Biochemist: The target is a response regulator from Halalkalibacter oceani, possibly just one domain of it: MERILICDDSRFIRSVLKDIFVKLGHTVIDEVSNGAEAIQAYEYYQPSLVTLDLEMPGIDGIRALQLLVTSFPKAKVIIISGNRNKELLFESLRSGAKYYISKPVTEDKIIDAFRKLNISTS

The starting antibody Fv, numbered sequentially along each chain, is: VH: EVQLVQSGAEVKKPGESLRISCKGSGYDLDNNFIEWVRQMPGKGLEWMGDIHLNMDLLTYSPSFQGHVTISADKSISTAYLQWSSLKASDTAMYYCARPGRAGYDLESYWGQGTLVTVSS VL: DIVMTQTPLSLPVTPGEPASISCKSSQSLLFKQLGQNRLTWYLQKPGQSPQLLIYWASNRASGVPDRFSGSGSGTDFTLKISRVEAEDVGVYYCQNTVSLSRTFGQGTKLEIK

In silico complex, binder last:
């Protein structure tokens, strides 16, 4: 049972993610739309998992990832982003992301990520 | 506390195959890249390649592409470096390393090294 | 691949004196999206595995004394030791950490005179 923080500036994407996570038996403890809010929410809720969009306006998504990991070294972050280039993929993983999921987001992609991370899918 | 433990020293002959291992503990606290680095006797460090255990992503240095195989078994937190046919020039110390997350993490982690000696 | 060139390759130093090591890259190490110079410094003490000293050109790793400092940008980087101590003996390496192939410099062997 994970306690999930969703960070994405798209209400539609957050809704899709929430429906999938709840169906898989997890709790969405908060939804935020930018990196600064993600830092504040992480400190308050101490989530077990964060999903983070790289294409958020304001703070660059990769910058938000680095701030999360720097501020909370134990943070477990899954990147969710439009398919960019190979260097951005590698950079996000080297920055501390545990997994990278390309948009469009599907239940199957989430299940695959959770299995690789030993997170329950039922 | 991340710890990387490598398999023991090997003495082999040219043409023989070899697989050495790097087993990690504490993986749930760090990213899952494992790098391989060669150090020939009396020489500097040479980056060979890396593998991301969760994404099955591989990069090889061009100097090592086709000469070694990097692989992993995430179920036992182990990365492998493998030769199908060793050469005397493969004699070296081989390190595995797990870099800190983008360098802002607590520290980089290195295995103790595996000495591979290939001689006729 | 990005070629990393260190100078000097051998550096004898009197204890208590400063030391400086240059690292030059064949291409910029600037990760433009974050404005960070992805240059890493390692020390390999005799008989030991390498240990991280500096990341992103100028940031000291955990537990590294403040007598170590890194500077530089783009293609030109410098590691300085303000007052060399006996425990600083070993080989210093710079590493490109901006590209997929993470190449090392040749190493600089620091020795006490």

Structural biologist: All the structures and outcomes here are computed predictions, with no experimental test behind them.

Biochemist: What does heavy H52Y do in CDR-H2?

Structural biologist: The modelled interface improves, making this the current lead. Histidine rests against target Leu93. Tyrosine keeps that contact and adds hydrogen bonds to the backbone of target Ala97 and Lys98, probably because its hydroxyl reaches farther toward that loop.

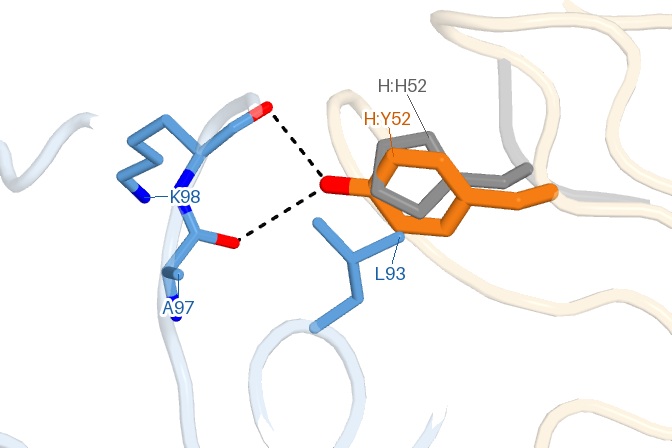
Heavy H52Y beside target Leu93, Ala97 and Lys98, with the old side chain gray, the new one orange and target residues blue. Only one of the repeated predictions is pictured each time, with dashes for its possible hydrogen bonds; the text counts only contacts that most of the models share.

Biochemist: And heavy Y104L, in CDR-H3?

Structural biologist: It is predicted to be tolerated, and the lead stays. Tyrosine touches target Val69 and Gly96 and hydrogen-bonds to Lys98. Leucine touches Val69 and Pro73, so nonpolar contact may offset the lost bond.

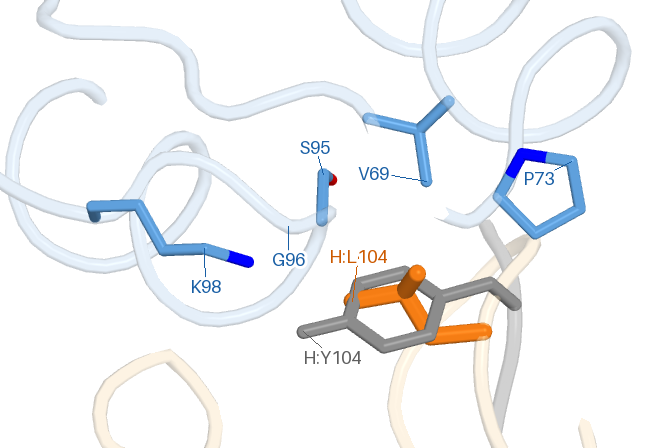
Heavy Y104L with target Val69, Pro73, Ser95, Gly96 and Lys98.

Biochemist: What about heavy L57W + Y104M?

Structural biologist: That mutant comes out behind in the prediction. In CDR-H2, tryptophan extends leucine's contact with target Phe90 to Leu89, Leu93 and Tyr100. Methionine lies against target Val69 and Thr70 without the Lys98 bond. Either replacement could be responsible, and wider contact is no guarantee of a gain.

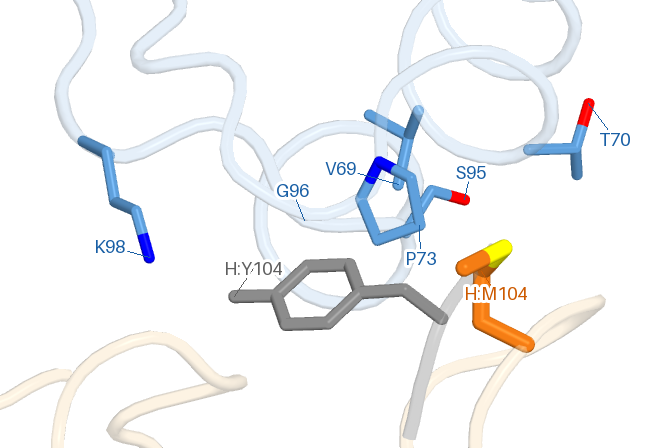
Heavy Y104M with target Val69, Thr70, Pro73, Ser95, Gly96 and Lys98.

Biochemist: How does heavy Y52R + A102L fare?

Structural biologist: It is a large predicted loss. The complex cannot be modelled reliably, so the new contacts are unknown. Tyr52's ring is gone, and a bulkier residue replaces CDR-H3 Ala102, whose backbone bonds to that of target Arg94.

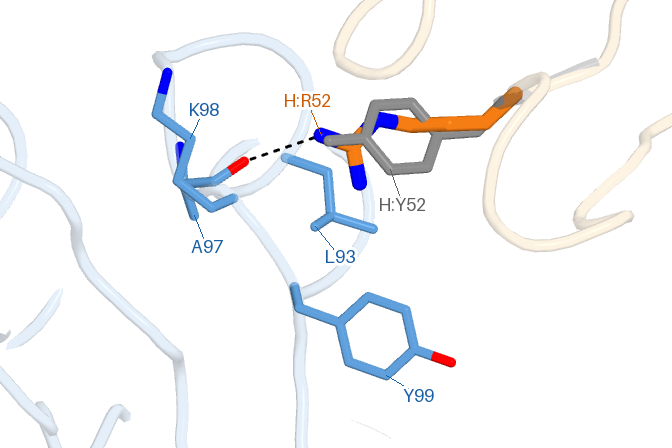
Heavy Y52R with target Leu93, Ala97, Lys98 and Tyr99.

Biochemist: Suppose we take heavy Y52L + light L100F.

Structural biologist: The modelled interface deteriorates sharply, leaving no dependable arrangement. Leucine cannot supply Tyr52's side-chain hydrogen bonds. Phenylalanine also enlarges light Leu100, which in the lead sits in CDR-L3 against target Lys86, Glu87 and Phe90. The two effects cannot be separated.

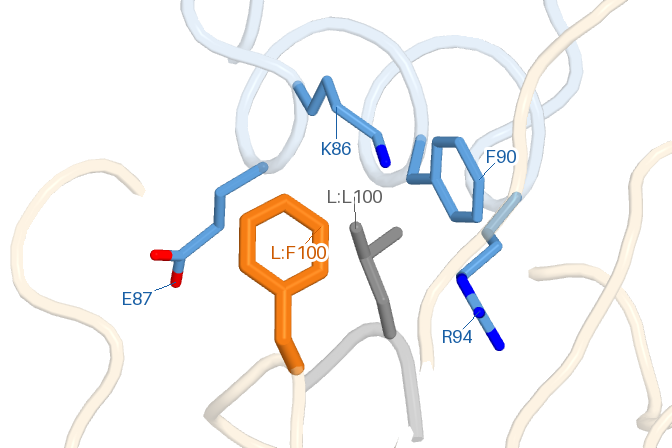
Light L100F with target Lys86, Glu87, Phe90 and Arg94.

Biochemist: What happens with heavy F33Y + G103Q?

Structural biologist: It is predicted to bind more weakly. Phe33 in CDR-H1 nestles against target Phe90, Leu93 and Arg94, whereas tyrosine only grazes Arg94. Like glycine, glutamine in CDR-H3 hardly meets the target. A new salt bridge from heavy Asp30 to target Lys98 does not rescue the mutant.

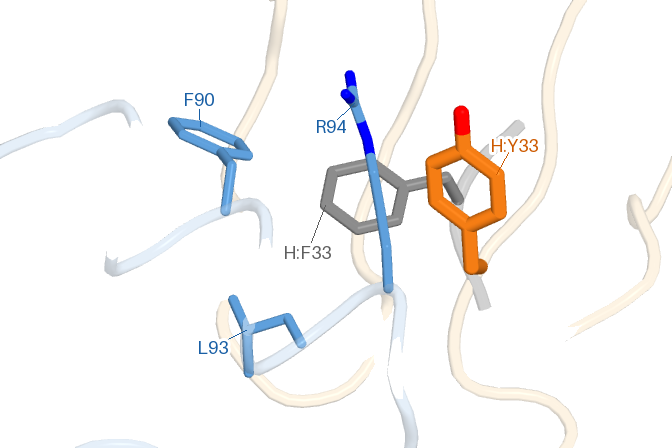
Heavy F33Y with target Phe90, Leu93 and Arg94.

Biochemist: And light L34P + R38M + R102G?

Structural biologist: This is predicted to be severely damaging, and its placement on the target is uncertain. In the lead's CDR-L1, Leu34 contacts target Arg63 and Gln66, and Arg38 forms a salt bridge with Glu91 that methionine cannot make. Glycine removes CDR-L3 Arg102's contact with target Arg94, though also their possible repulsion. No single replacement can be blamed.

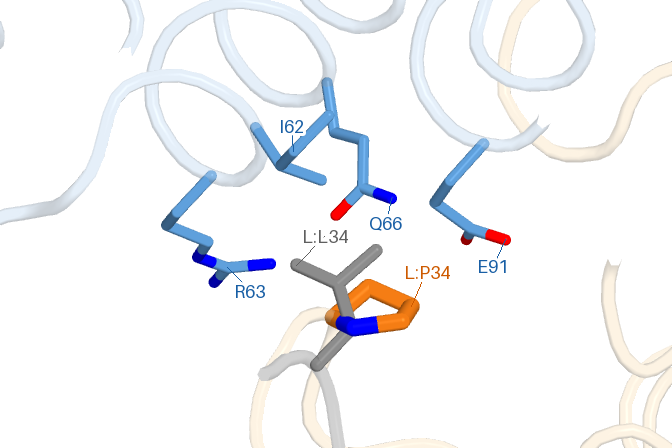
Light L34P with target Ile62, Arg63, Gln66 and Glu91.

Biochemist: Where does heavy N32Y + L58I land?

Structural biologist: It comes out ahead in the prediction and becomes the current lead. Position 32 in CDR-H1 has no lasting target contact before or after. Position 58 in CDR-H2 loses a backbone hydrogen bond to target Lys86, while heavy Arg101 gains contact with target Gly96. These contacts do not readily explain the gain.

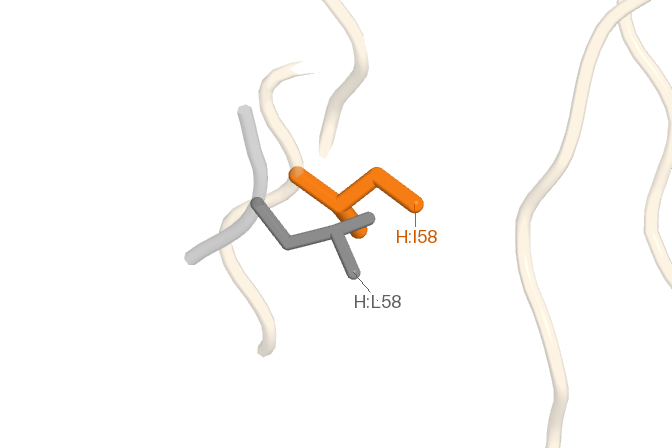
Heavy L58I, with no target residue near enough to draw.

Biochemist: What of heavy F33Y + G103A?

Structural biologist: The mutant falls far behind in the prediction. Tyrosine keeps target Leu93 and Arg94 but loses Phe90, and alanine just brushes Thr70. Heavy Arg101 also loses its bond to the target Gly96 backbone. A hydroxyl may suit this nonpolar patch poorly, but both Tyr33 mutants also replace Gly103, whose flexibility could matter.

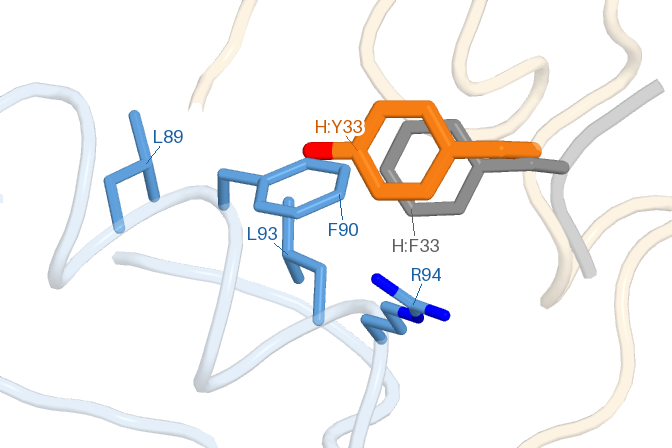
Heavy F33Y with target Leu89, Phe90, Leu93 and Arg94.

Biochemist: How about heavy N31T + R101Q + light L34Y?

Structural biologist: That is a predicted loss. Threonine in CDR-H1 keeps asparagine's contact with target Lys98. Glutamine in CDR-H3 removes a like charge near Lys98 and still bonds to the target Gly96 backbone, though it lies less against that residue. Light Tyr34 adds hydrogen bonds to target Ser95 and the Ile62 backbone. This looks mostly favorable, so the contacts leave the loss unexplained.

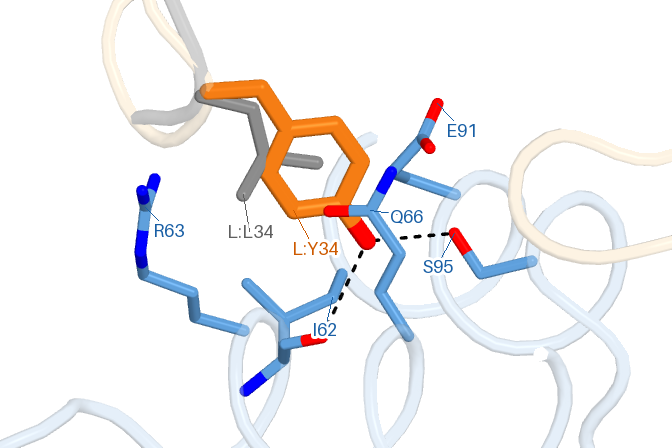
Light L34Y with target Ile62, Arg63, Gln66, Glu91 and Ser95.

Biochemist: What does heavy Y52V + light F31R give?

Structural biologist: It is predicted to bind much more weakly, with no trustworthy complex to inspect. Valine lacks tyrosine's reach and hydroxyl, and arginine replaces a CDR-L1 ring that lies against target Glu91. Each mutant lacking Tyr52 since its introduction has fared badly, which suggests it matters, though each carries another replacement.

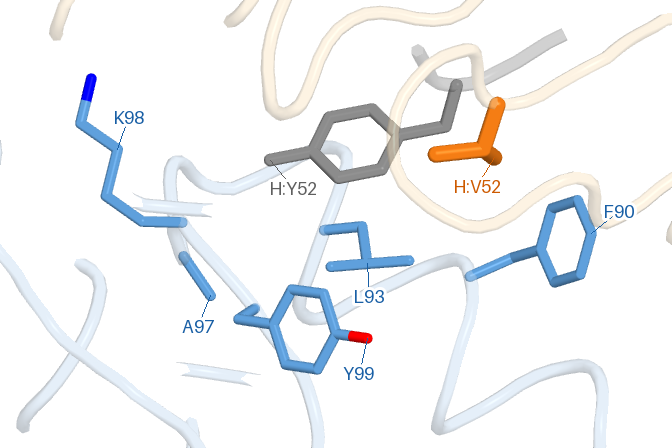
Heavy Y52V with target Phe90, Leu93, Ala97, Lys98 and Tyr99.

Biochemist: And heavy N31T + N54Q?

Structural biologist: The pair is predicted to be advantageous and becomes the current lead. Thr31 keeps the contact with target Lys98. In CDR-H2, Asn54 bonds to the Lys98 backbone, while the longer glutamine bonds to the backbone of target Lys116 and touches Tyr99 and Leu117. That reach is a plausible cause, although neither replacement is isolated.

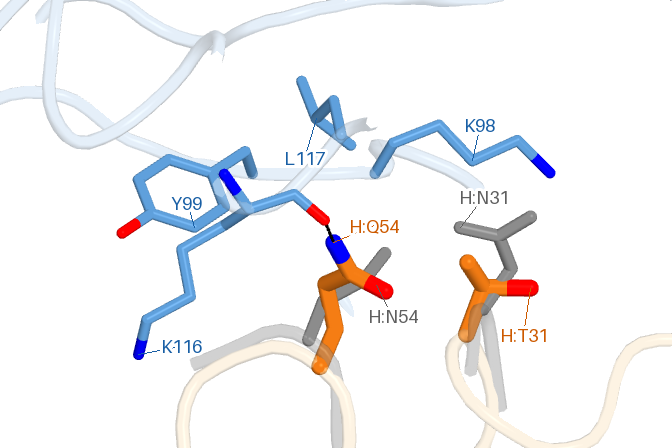
Heavy N54Q + N31T with target Lys98, Tyr99, Lys116 and Leu117.

Biochemist: What comes of heavy L53P + light L39V?

Structural biologist: The modelled interface improves, and both are carried forward. Neither position, in CDR-H2 and CDR-L1 respectively, keeps up any target contact before or after. An effect on loop shape is conceivable, but the contacts offer no explanation.

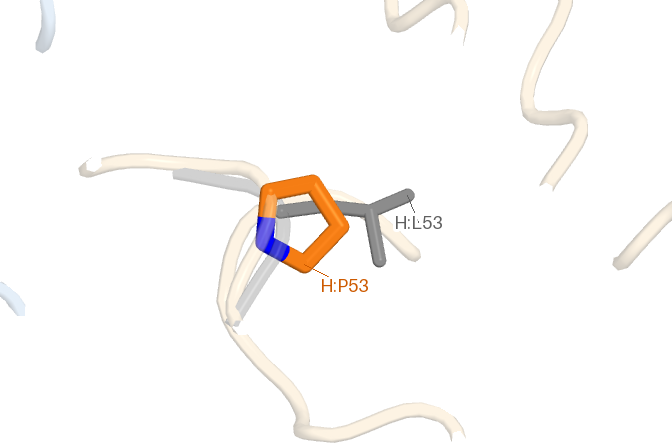
Heavy L53P, with no target residue close enough to show.

Biochemist: How does heavy L29F + A102P + E107K do?

Structural biologist: It is predicted to bind more tightly and takes over as the current lead. Positions 29 in CDR-H1 and 107 in CDR-H3 make no persistent target contact. Proline gives up alanine's Ser95 contact and Arg94 backbone bond, and only skims target Thr70. However, heavy Arg101 now touches target Ser95, and heavy Tyr104 bonds to its backbone. CDR-H3 may settle differently, though the credit belongs to the trio.

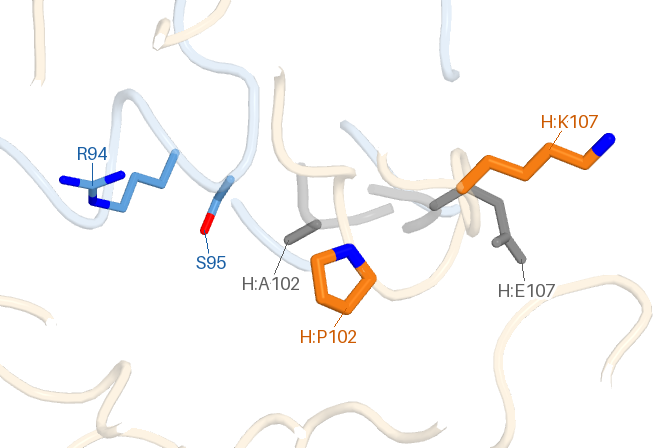
Heavy A102P + E107K with target Arg94 and Ser95.

Biochemist: What about heavy Q54N + Y104R?

Structural biologist: The modelled interface deteriorates greatly. Asparagine returns to the target Lys98 backbone, giving up Tyr99, Lys116 and Leu117. Arginine touches target Pro73 and bonds to its backbone, but loses tyrosine's contacts with Val69, Thr70 and Ser95. It also brings positive charge near target Lys98. Both replacements may contribute.

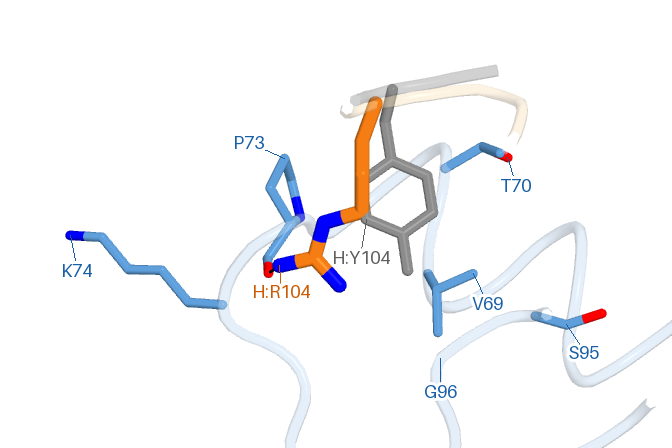
Heavy Y104R with target Val69, Thr70, Pro73, Lys74, Ser95 and Gly96.

Biochemist: And heavy T31W + P102S?

Structural biologist: It is a large predicted loss, so the lead stands. Tryptophan touches target Lys98 as threonine does. Serine bonds to target Glu91 and restores the Arg94 backbone bond. Meanwhile, heavy Gln54, Leu57 and Tyr104 lose their links to target Tyr99, Tyr100 and Ser95 respectively, which may outweigh the new bonds.

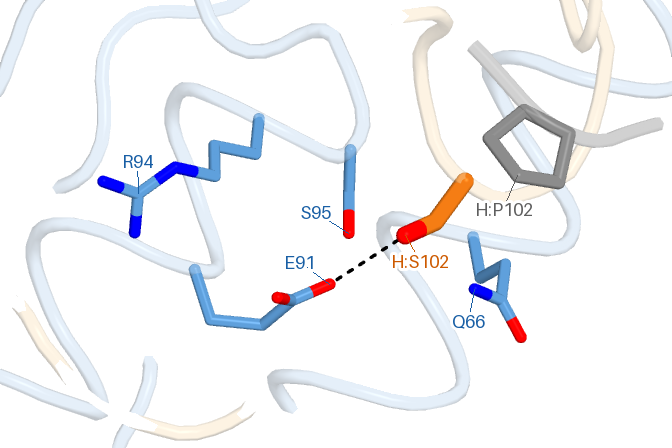
Heavy P102S with target Gln66, Glu91, Arg94 and Ser95.

Biochemist: Which design is best overall?

Structural biologist: The current lead, carrying heavy L29F + N31T + N32Y + H52Y + L53P + N54Q + L58I + A102P + E107K and light L39V. It comes out far ahead of the start in the prediction, with a confidently modelled interface: VH: EVQLVQSGAEVKKPGESLRISCKGSGYDFDTYFIEWVRQMPGKGLEWMGDIYPQMDLITYSPSFQGHVTISADKSISTAYLQWSSLKASDTAMYYCARPGRPGYDLKSYWGQGTLVTVSS VL: DIVMTQTPLSLPVTPGEPASISCKSSQSLLFKQLGQNRVTWYLQKPGQSPQLLIYWASNRASGVPDRFSGSGSGTDFTLKISRVEAEDVGVYYCQNTVSLSRTFGQGTKLEIK

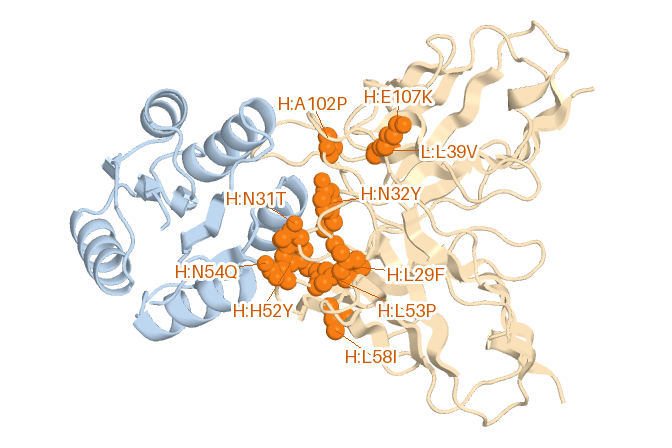
The whole final complex, with the target pale blue, the binder pale orange and side chains that differ from the start as orange spheres.

Biochemist: So what does this target want from a binder?

Structural biologist: The predictions favor nonpolar side chains on its Phe90 and Leu93, supplied by heavy Phe33, Met55 and Leu57 and light Leu100. Its charged residues pair with opposite charges: Arg94 with heavy Asp50, and Glu91 with light Arg38.

Its backbone suits hydrogen-bonding side chains with enough reach: heavy Tyr52 for Ala97 and Lys98, and heavy Gln54 for Lys116. Tyr52 is the only gain shown by a lone replacement. Near target Val69 and Pro73, heavy 104 accepts tyrosine or, in an earlier lead, leucine.

The predictions discourage replacing heavy Tyr52, Phe33 or Pro102, shortening heavy Gln54, putting arginine at heavy 104, or stripping the light chain's arginines, although all that evidence comes from combined replacements. They also caution against choosing a residue just because it adds contacts.